The target is the bacterial transcriptional regulator MraZ.

Target sequence: MFLGEYQHSVDGKGRVVMPAKFRDRLENGLVVTKGQERCLYVFPLDRWEEEVAKVNRLPRTNRQNRNYARSFFGAASDQQIDKQGRVQIPQALRTYGDLEKDVVVVGVADRVEIWNAAAWVALSDEADQFYADIQEALSEEGI

Starting minibinder sequence: QSPKIAKFLEKAEEAYQRMRRRYFAPRFKAYYRRRRRRHHGGGDDDDDGGFNPYAAYKEFLKNNPRLKRAFRREFKRVLKKILKAIQ

Backbone model:
Amino acid sequence: MFLGEYQHSVDGKGRVVMPAKFRDRLENGLVVTKGQERCLYVFPLDRWEEEVAKVNRLPRTNRQNRNYARSFFGAASDQQIDKQGRVQIPQALRTYGDLEKDVVVVGVADRVEIWNAAAWVALSDEADQFYADIQEALSEEGI
Amino acid sequence: QSPKIAKFLEKAEEAYQRMRRRYFAPRFKAYYRRRRRRHHGGGDDDDDGGFNPYAAYKEFLKNNPRLKRAFRREFKRVLKKILKAIQ
Repeated sequence: MFLGEYQHSVDGKGRVVMPAKFRDRLENGLVVTKGQERCLYVFPLDRWEEEVAKVNRLPRTNRQNRNYARSFFGAASDQQIDKQGRVQIPQALRTYGDLEKDVVVVGVADRVEIWNAAAWVALSDEADQFYADIQEALSEEGI
Repeated sequence: QSPKIAKFLEKAEEAYQRMRRRYFAPRFKAYYRRRRRRHHGGGDDDDDGGFNPYAAYKEFLKNNPRLKRAFRREFKRVLKKILKAIQ
């Protein structure tokens, strides 16, 4: 189980520190690949096979599913955590995720995600404004 | 109808998040780089505070009221389209 967000950096060799709390689940190896939202997904090996099965079950008639599967498998890179707790991120994946110096490493239950720090923060929820706009729209329609 | 309202809220949240990524993320990335560069001052200042990306985002929104108004205007338009599509 991976939980929480952690602010980290990409070093000069393209390595990202995994939070200490995540390392036991990743110690036997991991796979880094493209995520759906211009982020990177990191799977422990035991979860990788399950995730492969999920992606393979997506309907092939859907162009979005075919594109996702192509990106998911074609970009996948098996990696190891080094002695410093770092994971090498291939340049192609760093480019896909727009990874710059500052990143956020996020636990999303059964996987880890790596995001450009600014992109992640721009996802910040402004719930009060969202609900105010929703209520205004519903009120204007007489609902 | 409760089912119509539930569907509307689901679609509205999806659109809201998609629009935040389109409107704010690219512009905040540029702001973030400049703000981060100013914070990195060669070690002259005390480092007790560190750089806070969430505070930088709030500052970005405060400094870009026209962008925030443009986002809200477009979001209201999108909400009306979702309501019509659910009818």

All structures and effects described here were predicted by a model, and none has been checked by experiment.

The first design changed the binder's Lys29, Phe51 and Lys76 to His, and was disfavored by the calculation. In the parent, Lys29 in helix 1 formed a salt bridge with target Asp98, Lys76 in helix 3 formed one with target Glu136, and the loop residue Phe51 grazed target Gln7. The mutant could not be placed reliably on the target. Histidine is mostly uncharged, so lost charge pairing was a plausible cause. The starting sequence remained the parent.

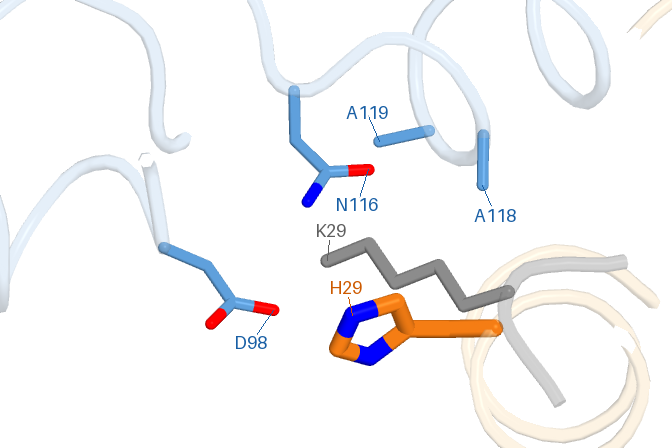
Binder Lys29 to His, with the old side chain in gray, the new one in orange, and target Asp98, Asn116, Ala118 and Ala119 in blue. Only one of the repeated predictions is pictured each time, with dashes for its possible hydrogen bonds; the text follows the consensus of the predictions, so the two can differ.

Mutating Glu13 to Gln, Arg33 to Lys and Leu61 to Ala was predicted to be harmless. In helix 1, Gln13 rested against target Phe130, which Glu13 had only brushed, and Lys33 preserved the salt bridge to target Glu100, suggesting that either basic side chain could serve there. Ala61 in helix 2 gave up a marginal contact with target Glu126. With no net gain, the mutations were not kept.

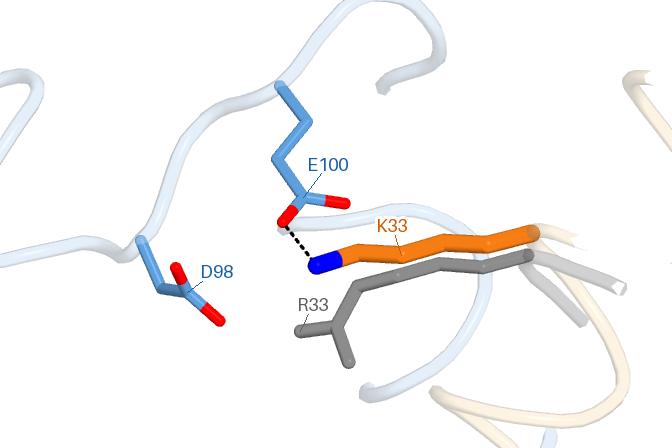
Binder Arg33 to Lys, beside target Asp98 and Glu100.

Ile5 to Pro, near the start of helix 1, was computed to be neutral. The contact with target Ile143 disappeared, while binder Leu9 settled against target Phe130. Proline is often tolerated in a helix's first turn, and the lost contact seemed dispensable. The parent was unchanged.

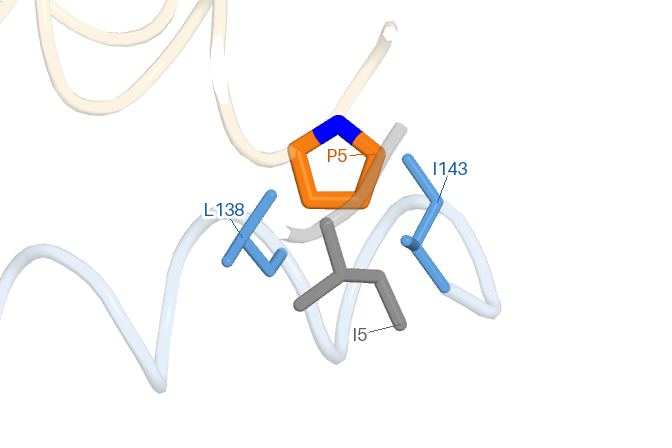
Binder Ile5 to Pro, with target Leu138 and Ile143.

The calculation was indifferent to Arg36 to Ser, late in helix 1. Arginine had formed a salt bridge with target Asp102, which the short serine hardly reached. New packing elsewhere, including binder Phe28 against target Ala122, may have compensated. Arg36 stayed.

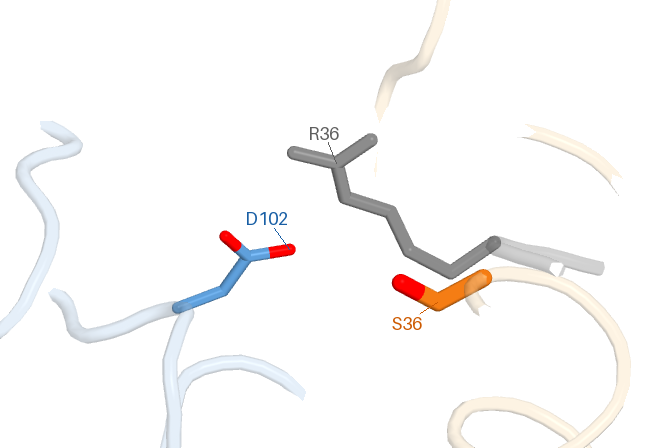
Binder Arg36 to Ser, next to target Asp102.

A design combining Ala12 to Ile, Tyr32 to Asn and Arg72 to Gln was predicted to impair binding and was dropped. In the parent, Ala12 lay against target Phe130, Tyr32 hydrogen-bonded to target Asp102 and touched Ala118, and Arg72 paired with target Asp133. The model found no dependable arrangement for the mutant complex, so the damage could not be traced to any one position.

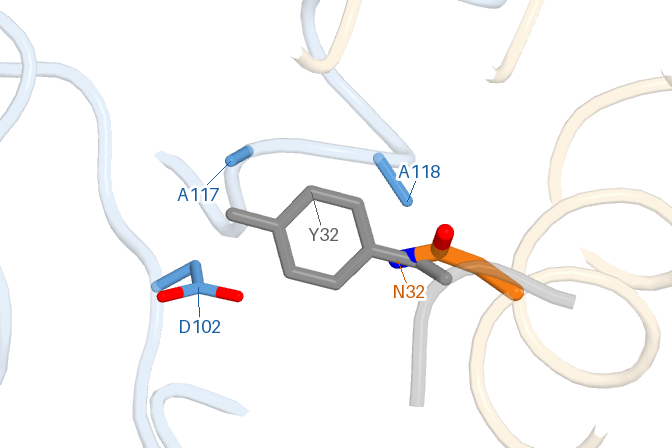
Binder Tyr32 to Asn, with target Asp102, Ala117 and Ala118.

Ile5 to Leu, Leu9 to Ala and Tyr54 to Trp were together neither favored nor disfavored. Leu5 contacted target Leu138 instead of Ile143, and Ala9 lost a faint touch on target Ile134. In helix 2, Trp54 gave up the tyrosine's hydrogen bonds to target Glu5 and Trp120 but lay against Val121 and Ser124. These exchanges apparently balanced, and the parent was retained.

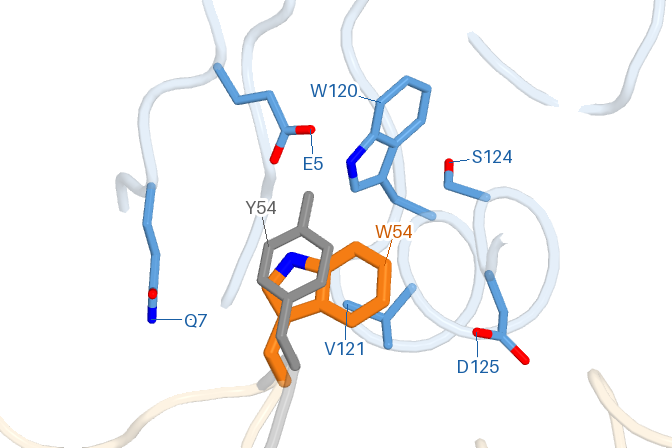
Binder Tyr54 to Trp, among target Glu5, Trp120, Val121 and Ser124.

Glu13 to Lys, a charge reversal in helix 1, was predicted to improve binding. Lysine packed against target Phe130, which glutamate had scarcely met. Nearby, binder Tyr16 gained contact with target Glu126 and a hydrogen bond to Asp133, although binder Arg20 lost its hydrogen bond to the backbone of target Ala122. Gln13 had also reached Phe130 in a design that gained nothing, so the benefit may have come from placing a positive charge near an acidic stretch of the target. This design became the parent.

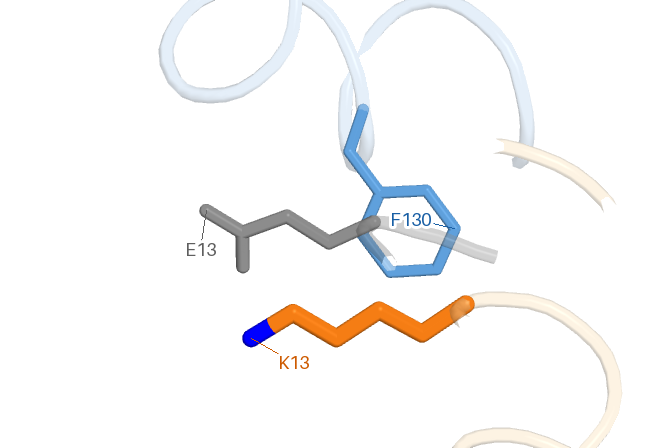
Binder Glu13 to Lys, beside target Phe130.

The next design carried Tyr16 to Asn, Gln17 to Arg and Tyr54 to Arg, and the calculation favored it. In helix 1, Asn16 kept contact with target Phe130 but let go of Glu126 and Asp133, while Arg17 exchanged a contact with target Glu126 for a salt bridge to Glu37. Arg54 replaced the tyrosine's hydrogen bonds with a salt bridge to target Glu5 and still touched Val121. The new charge pairs offered a likely explanation, though no mutation was tested alone. All three were carried forward.

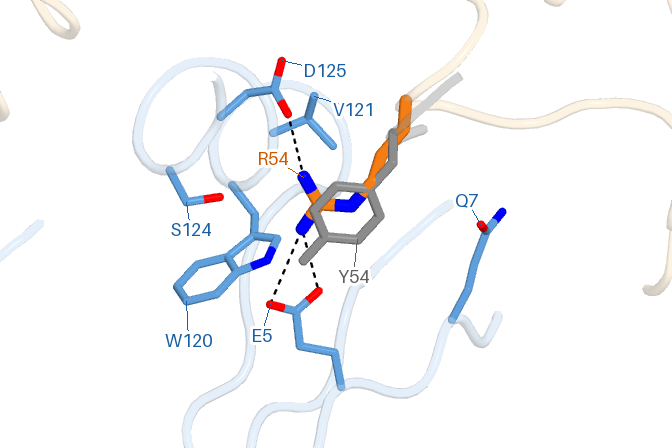
Binder Tyr54 to Arg, with target Glu5, Trp120 and Val121.

Lys13 to Arg, Arg20 to Thr and Arg33 to Leu, all in helix 1, were computed to be unfavorable. Arg13 added a salt bridge to target Glu126 and a hydrogen bond to Tyr131. However, Thr20 lacked the hydrogen bond to the backbone of target Ala122, Leu33 lost the salt bridge to target Glu100, and binder Arg21 lost its pairing with target Glu37. The polar losses probably outweighed the gains, and the parent stood.

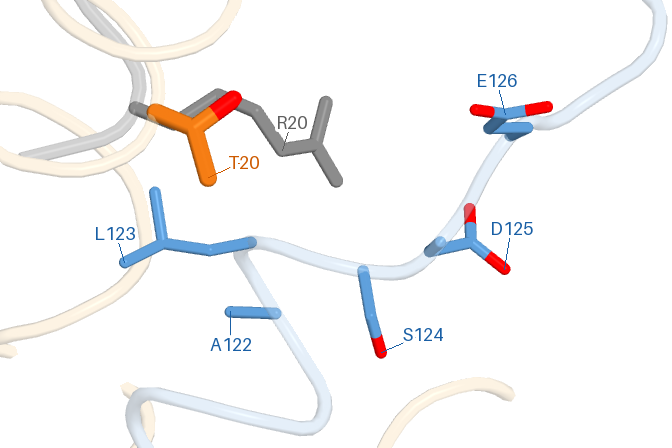
Binder Arg20 to Thr, along the target segment from Ala122 to Glu126.

Combining Ile5 to Leu, Tyr32 to Ala and Tyr57 to Lys was predicted to be very harmful. Ala32 lost both the hydrogen bond and the packing with target Asp102, and only skimmed Ala118. Lys57 in helix 2 left target Ala122 but gained backbone hydrogen bonds and a salt bridge to Glu126, and Leu5 again shifted to target Leu138. Removal of the Tyr32 ring was the leading suspect, though it was not isolated. The design was discarded.

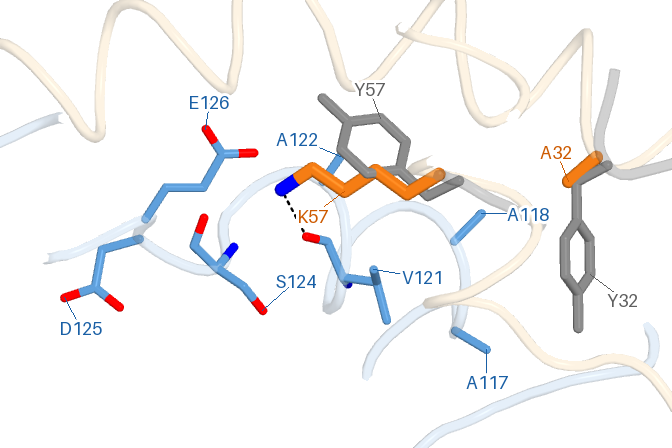
Binder Tyr57 to Lys and Tyr32 to Ala, with target Ala118, Val121, Ser124 and Glu126.

Tyr57 to Leu alone made no clear computed difference. Leucine stayed on target Val121 but did not reach Ala122, and binder Phe28 slipped away from both. Meanwhile binder Phe51 gained a backbone hydrogen bond with target Gln7. Position 57 apparently did not require an aromatic ring, but the parent kept its tyrosine.

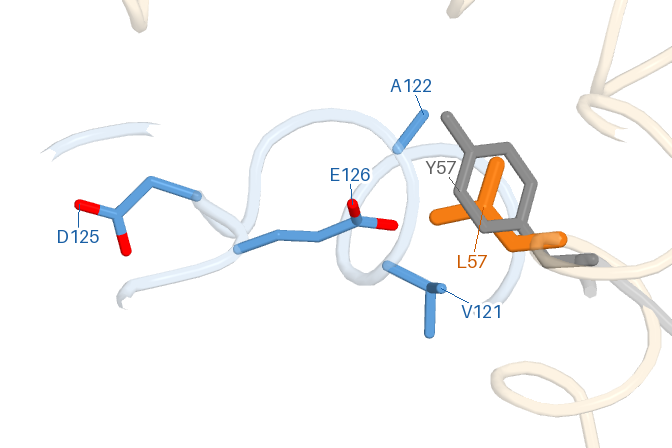
Binder Tyr57 to Leu, near target Val121 and Ala122.

In helix 3, Phe75 to Tyr was predicted to be harmless. Either ring lay against target Phe130 and Asp133, and the added hydroxyl found no hydrogen-bonding partner on the target, which may explain why it brought no benefit. It was not adopted.

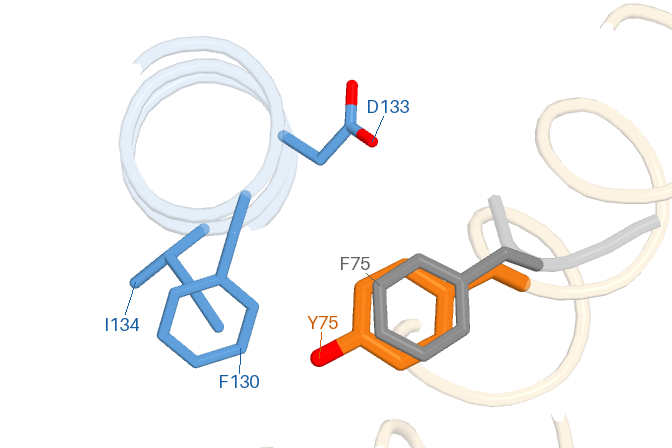
Binder Phe75 to Tyr, with target Phe130, Asp133 and Ile134.

Lys29 to Asn was strongly disfavored by the calculation. The salt bridge to target Asp98 became a hydrogen bond from a neutral side chain, and packing moved from target Ala119 to Ala118. As the only mutation, it suggested that this site needed a long, positively charged residue, in keeping with the earlier design containing His29. Lys29 was retained.

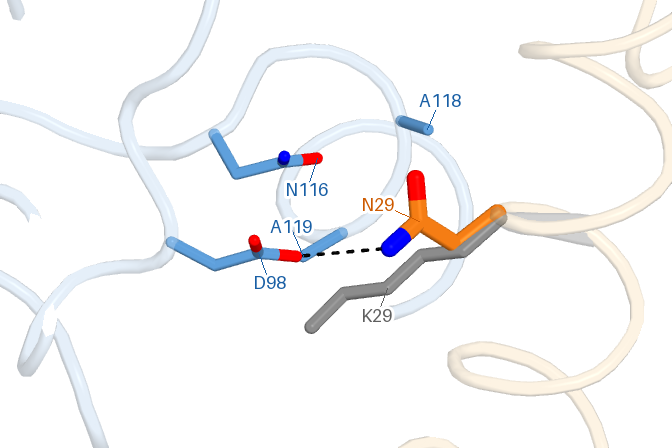
Binder Lys29 to Asn, beside target Asp98, Ala118 and Ala119.

Together, Pro53 to Phe, Lys80 to Arg and Leu83 to Tyr were predicted to impair binding. At the start of helix 2, Pro53 had touched only target Gln7, whereas Phe53 also covered Asp102, Ala117, Ala118 and Val121. In helix 3, Arg80 gained a salt bridge to target Glu140, and Tyr83 traded target Ala137 for Ile143. Binder Leu9 and Arg36 lost some packing, but the contacts did not readily explain the result. The parent stayed as it was.

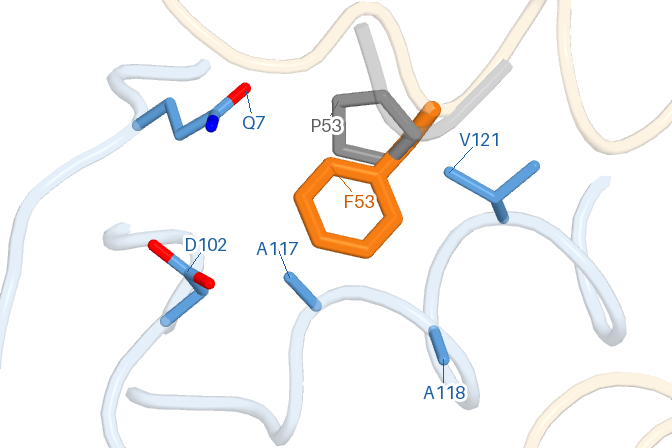
Binder Pro53 to Phe, among target Gln7, Asp102, Ala117, Ala118 and Val121.

The next design combined Phe8 to Trp, Ala12 to Pro and Phe28 to Tyr, all in helix 1, and was predicted to be very harmful. Trp8 lost the hydrophobic contacts with target Ile134 and Leu138, and Tyr28 kept target Ala118 and Val121 but not Ala122. Pro12 still touched target Phe130, but proline cannot donate a backbone hydrogen bond and may have strained the helix. None of these mutations was kept.

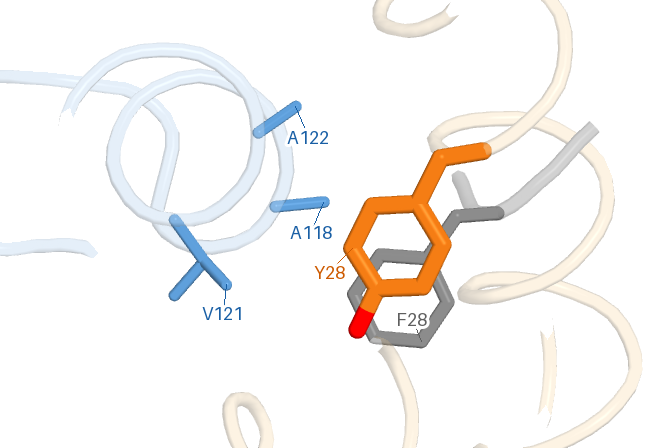
Binder Phe28 to Tyr, with target Ala118, Val121 and Ala122.

Pro53 to Val, Lys68 to Tyr and Lys80 to Arg were computed to be favorable as a set. Val53 left target Gln7 to sit against Asp102, Ala117 and Val121. In helix 3, Tyr68 packed against and hydrogen-bonded to target Glu126, where lysine had made no lasting contact, and Arg80 turned a glancing contact with target Glu140 into a salt bridge. Arg80 had also appeared in the disfavored design containing Phe53, so the difference between the two lay at positions 53, 68 or 83. A compact valine may have suited the patch better than phenylalanine. This design became the parent.

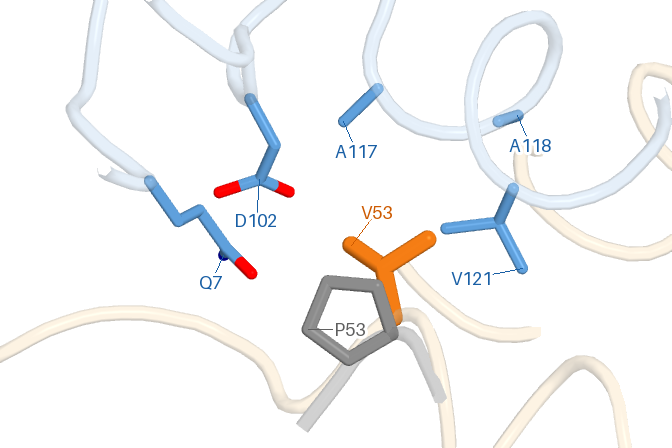
Binder Pro53 to Val, with target Gln7, Asp102, Ala117 and Val121.

A design with Arg17 to Leu, His39 to Phe and Val53 back to Pro was computed to be highly unfavorable. Leu17 could not keep the salt bridge to target Glu37, and Pro53 withdrew from target Asp102, Ala117 and Val121 to Gln7. Loop position 39 made no stable target contact with either side chain, so the other two mutations were the likelier causes. The parent was retained.

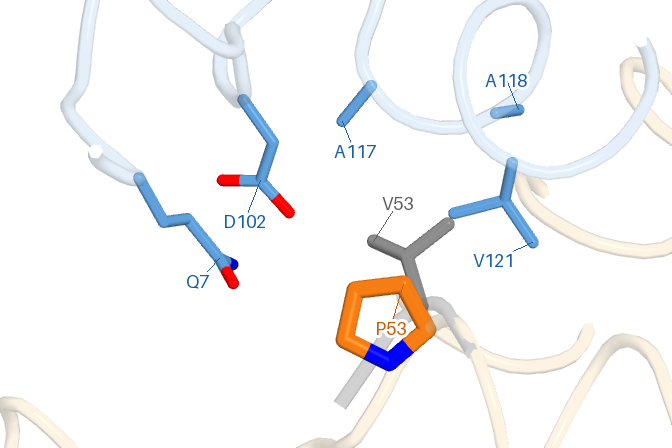
Binder Val53 to Pro, near target Gln7, Asp102, Ala117 and Val121.

Tyr32 to Leu, Arg72 to Asn and Lys76 to Phe were predicted to impair binding severely. Leu32 still touched target Ala118 but lost the hydrogen bonds to Asp102. Asn72 gave up the salt bridge to target Asp133, and Phe76 lay against target Glu136, Ala137 and Glu140 without the former charge pair. Nonpolar contact seemed a poor substitute for polar bonds on this acidic surface, and the design was set aside.

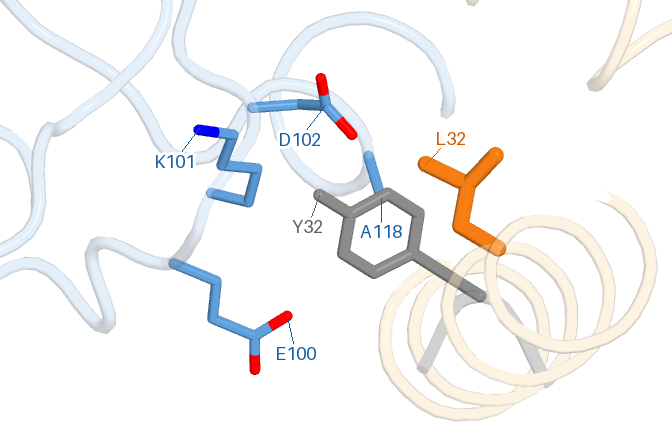
Binder Tyr32 to Leu, with target Glu100, Lys101, Asp102 and Ala118.

Arg36 to Leu, Lys58 to Val and Arg80 to Tyr were heavily disfavored by the calculation. They removed salt bridges to target Asp102, Asp125 and Glu140, respectively. Leu36 and Val58 lost touch with the target, while Tyr80 packed against it and hydrogen-bonded to Glu140. Since Ser36 had been tolerated earlier, the harm may have come from the other positions or from the combined loss of positive charge. The parent was kept.

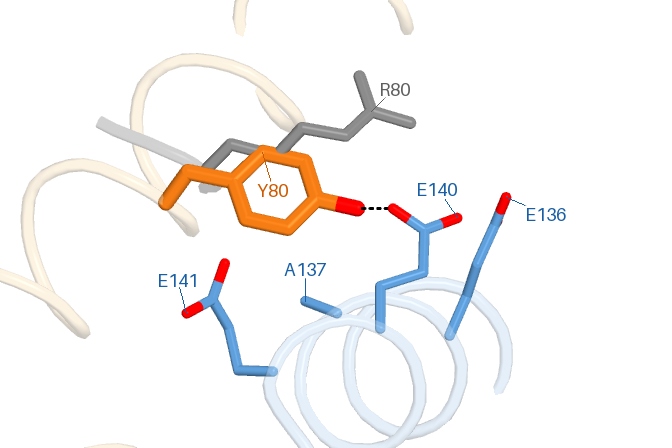
Binder Arg80 to Tyr, beside target Ala137, Glu140 and Glu141.

The best design overall carried Glu13 to Lys, Tyr16 to Asn, Gln17 to Arg, Pro53 to Val, Tyr54 to Arg, Lys68 to Tyr and Lys80 to Arg. The calculation strongly favored it over the starting binder, and its interface was predicted with confidence.

Final sequence: QSPKIAKFLEKAKEANRRMRRRYFAPRFKAYYRRRRRRHHGGGDDDDDGGFNVRAAYKEFLKNNPRLYRAFRREFKRVLRKILKAIQ

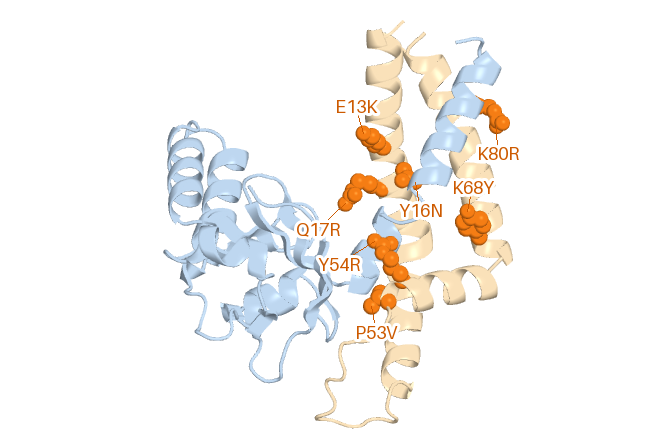
The whole final complex, with the target in pale blue, the binder in pale orange and the side chains that differ from the start as orange spheres.

Against MraZ, the predictions favored long, basic side chains facing the target's acidic residues. The clearest evidence came from single mutations at binder Lys29, opposite target Asp98, and binder Lys13, beside target Phe130. Combined mutations supported binder Arg17, Arg54 and Arg80, paired with target Glu37, Glu5 and Glu140, and were consistent with keeping basic residues at binder positions 20, 33, 58, 72 and 76.

The predictions also favored tyrosine at binder position 32, hydrogen-bonded to target Asp102. Every design that replaced it fared worse, though always alongside other mutations. Binder Val53 against target Ala117 and Val121, and binder Tyr68 against target Glu126, belonged to a favored combination. Binder Phe8, Ala12, Phe75, Leu79 and Leu83 supplied nonpolar packing along target Phe130, Ile134 and Leu138, while binder positions 5, 36, 57 and 75 each tolerated a single substitution without gain.

The calculations argued against neutralizing Lys29, stripping several salt bridges at once and, less certainly, placing proline well inside helix 1 or bulkier rings at binder positions 8, 53 and 83. A side chain that touched more of the target did not reliably give a better predicted design.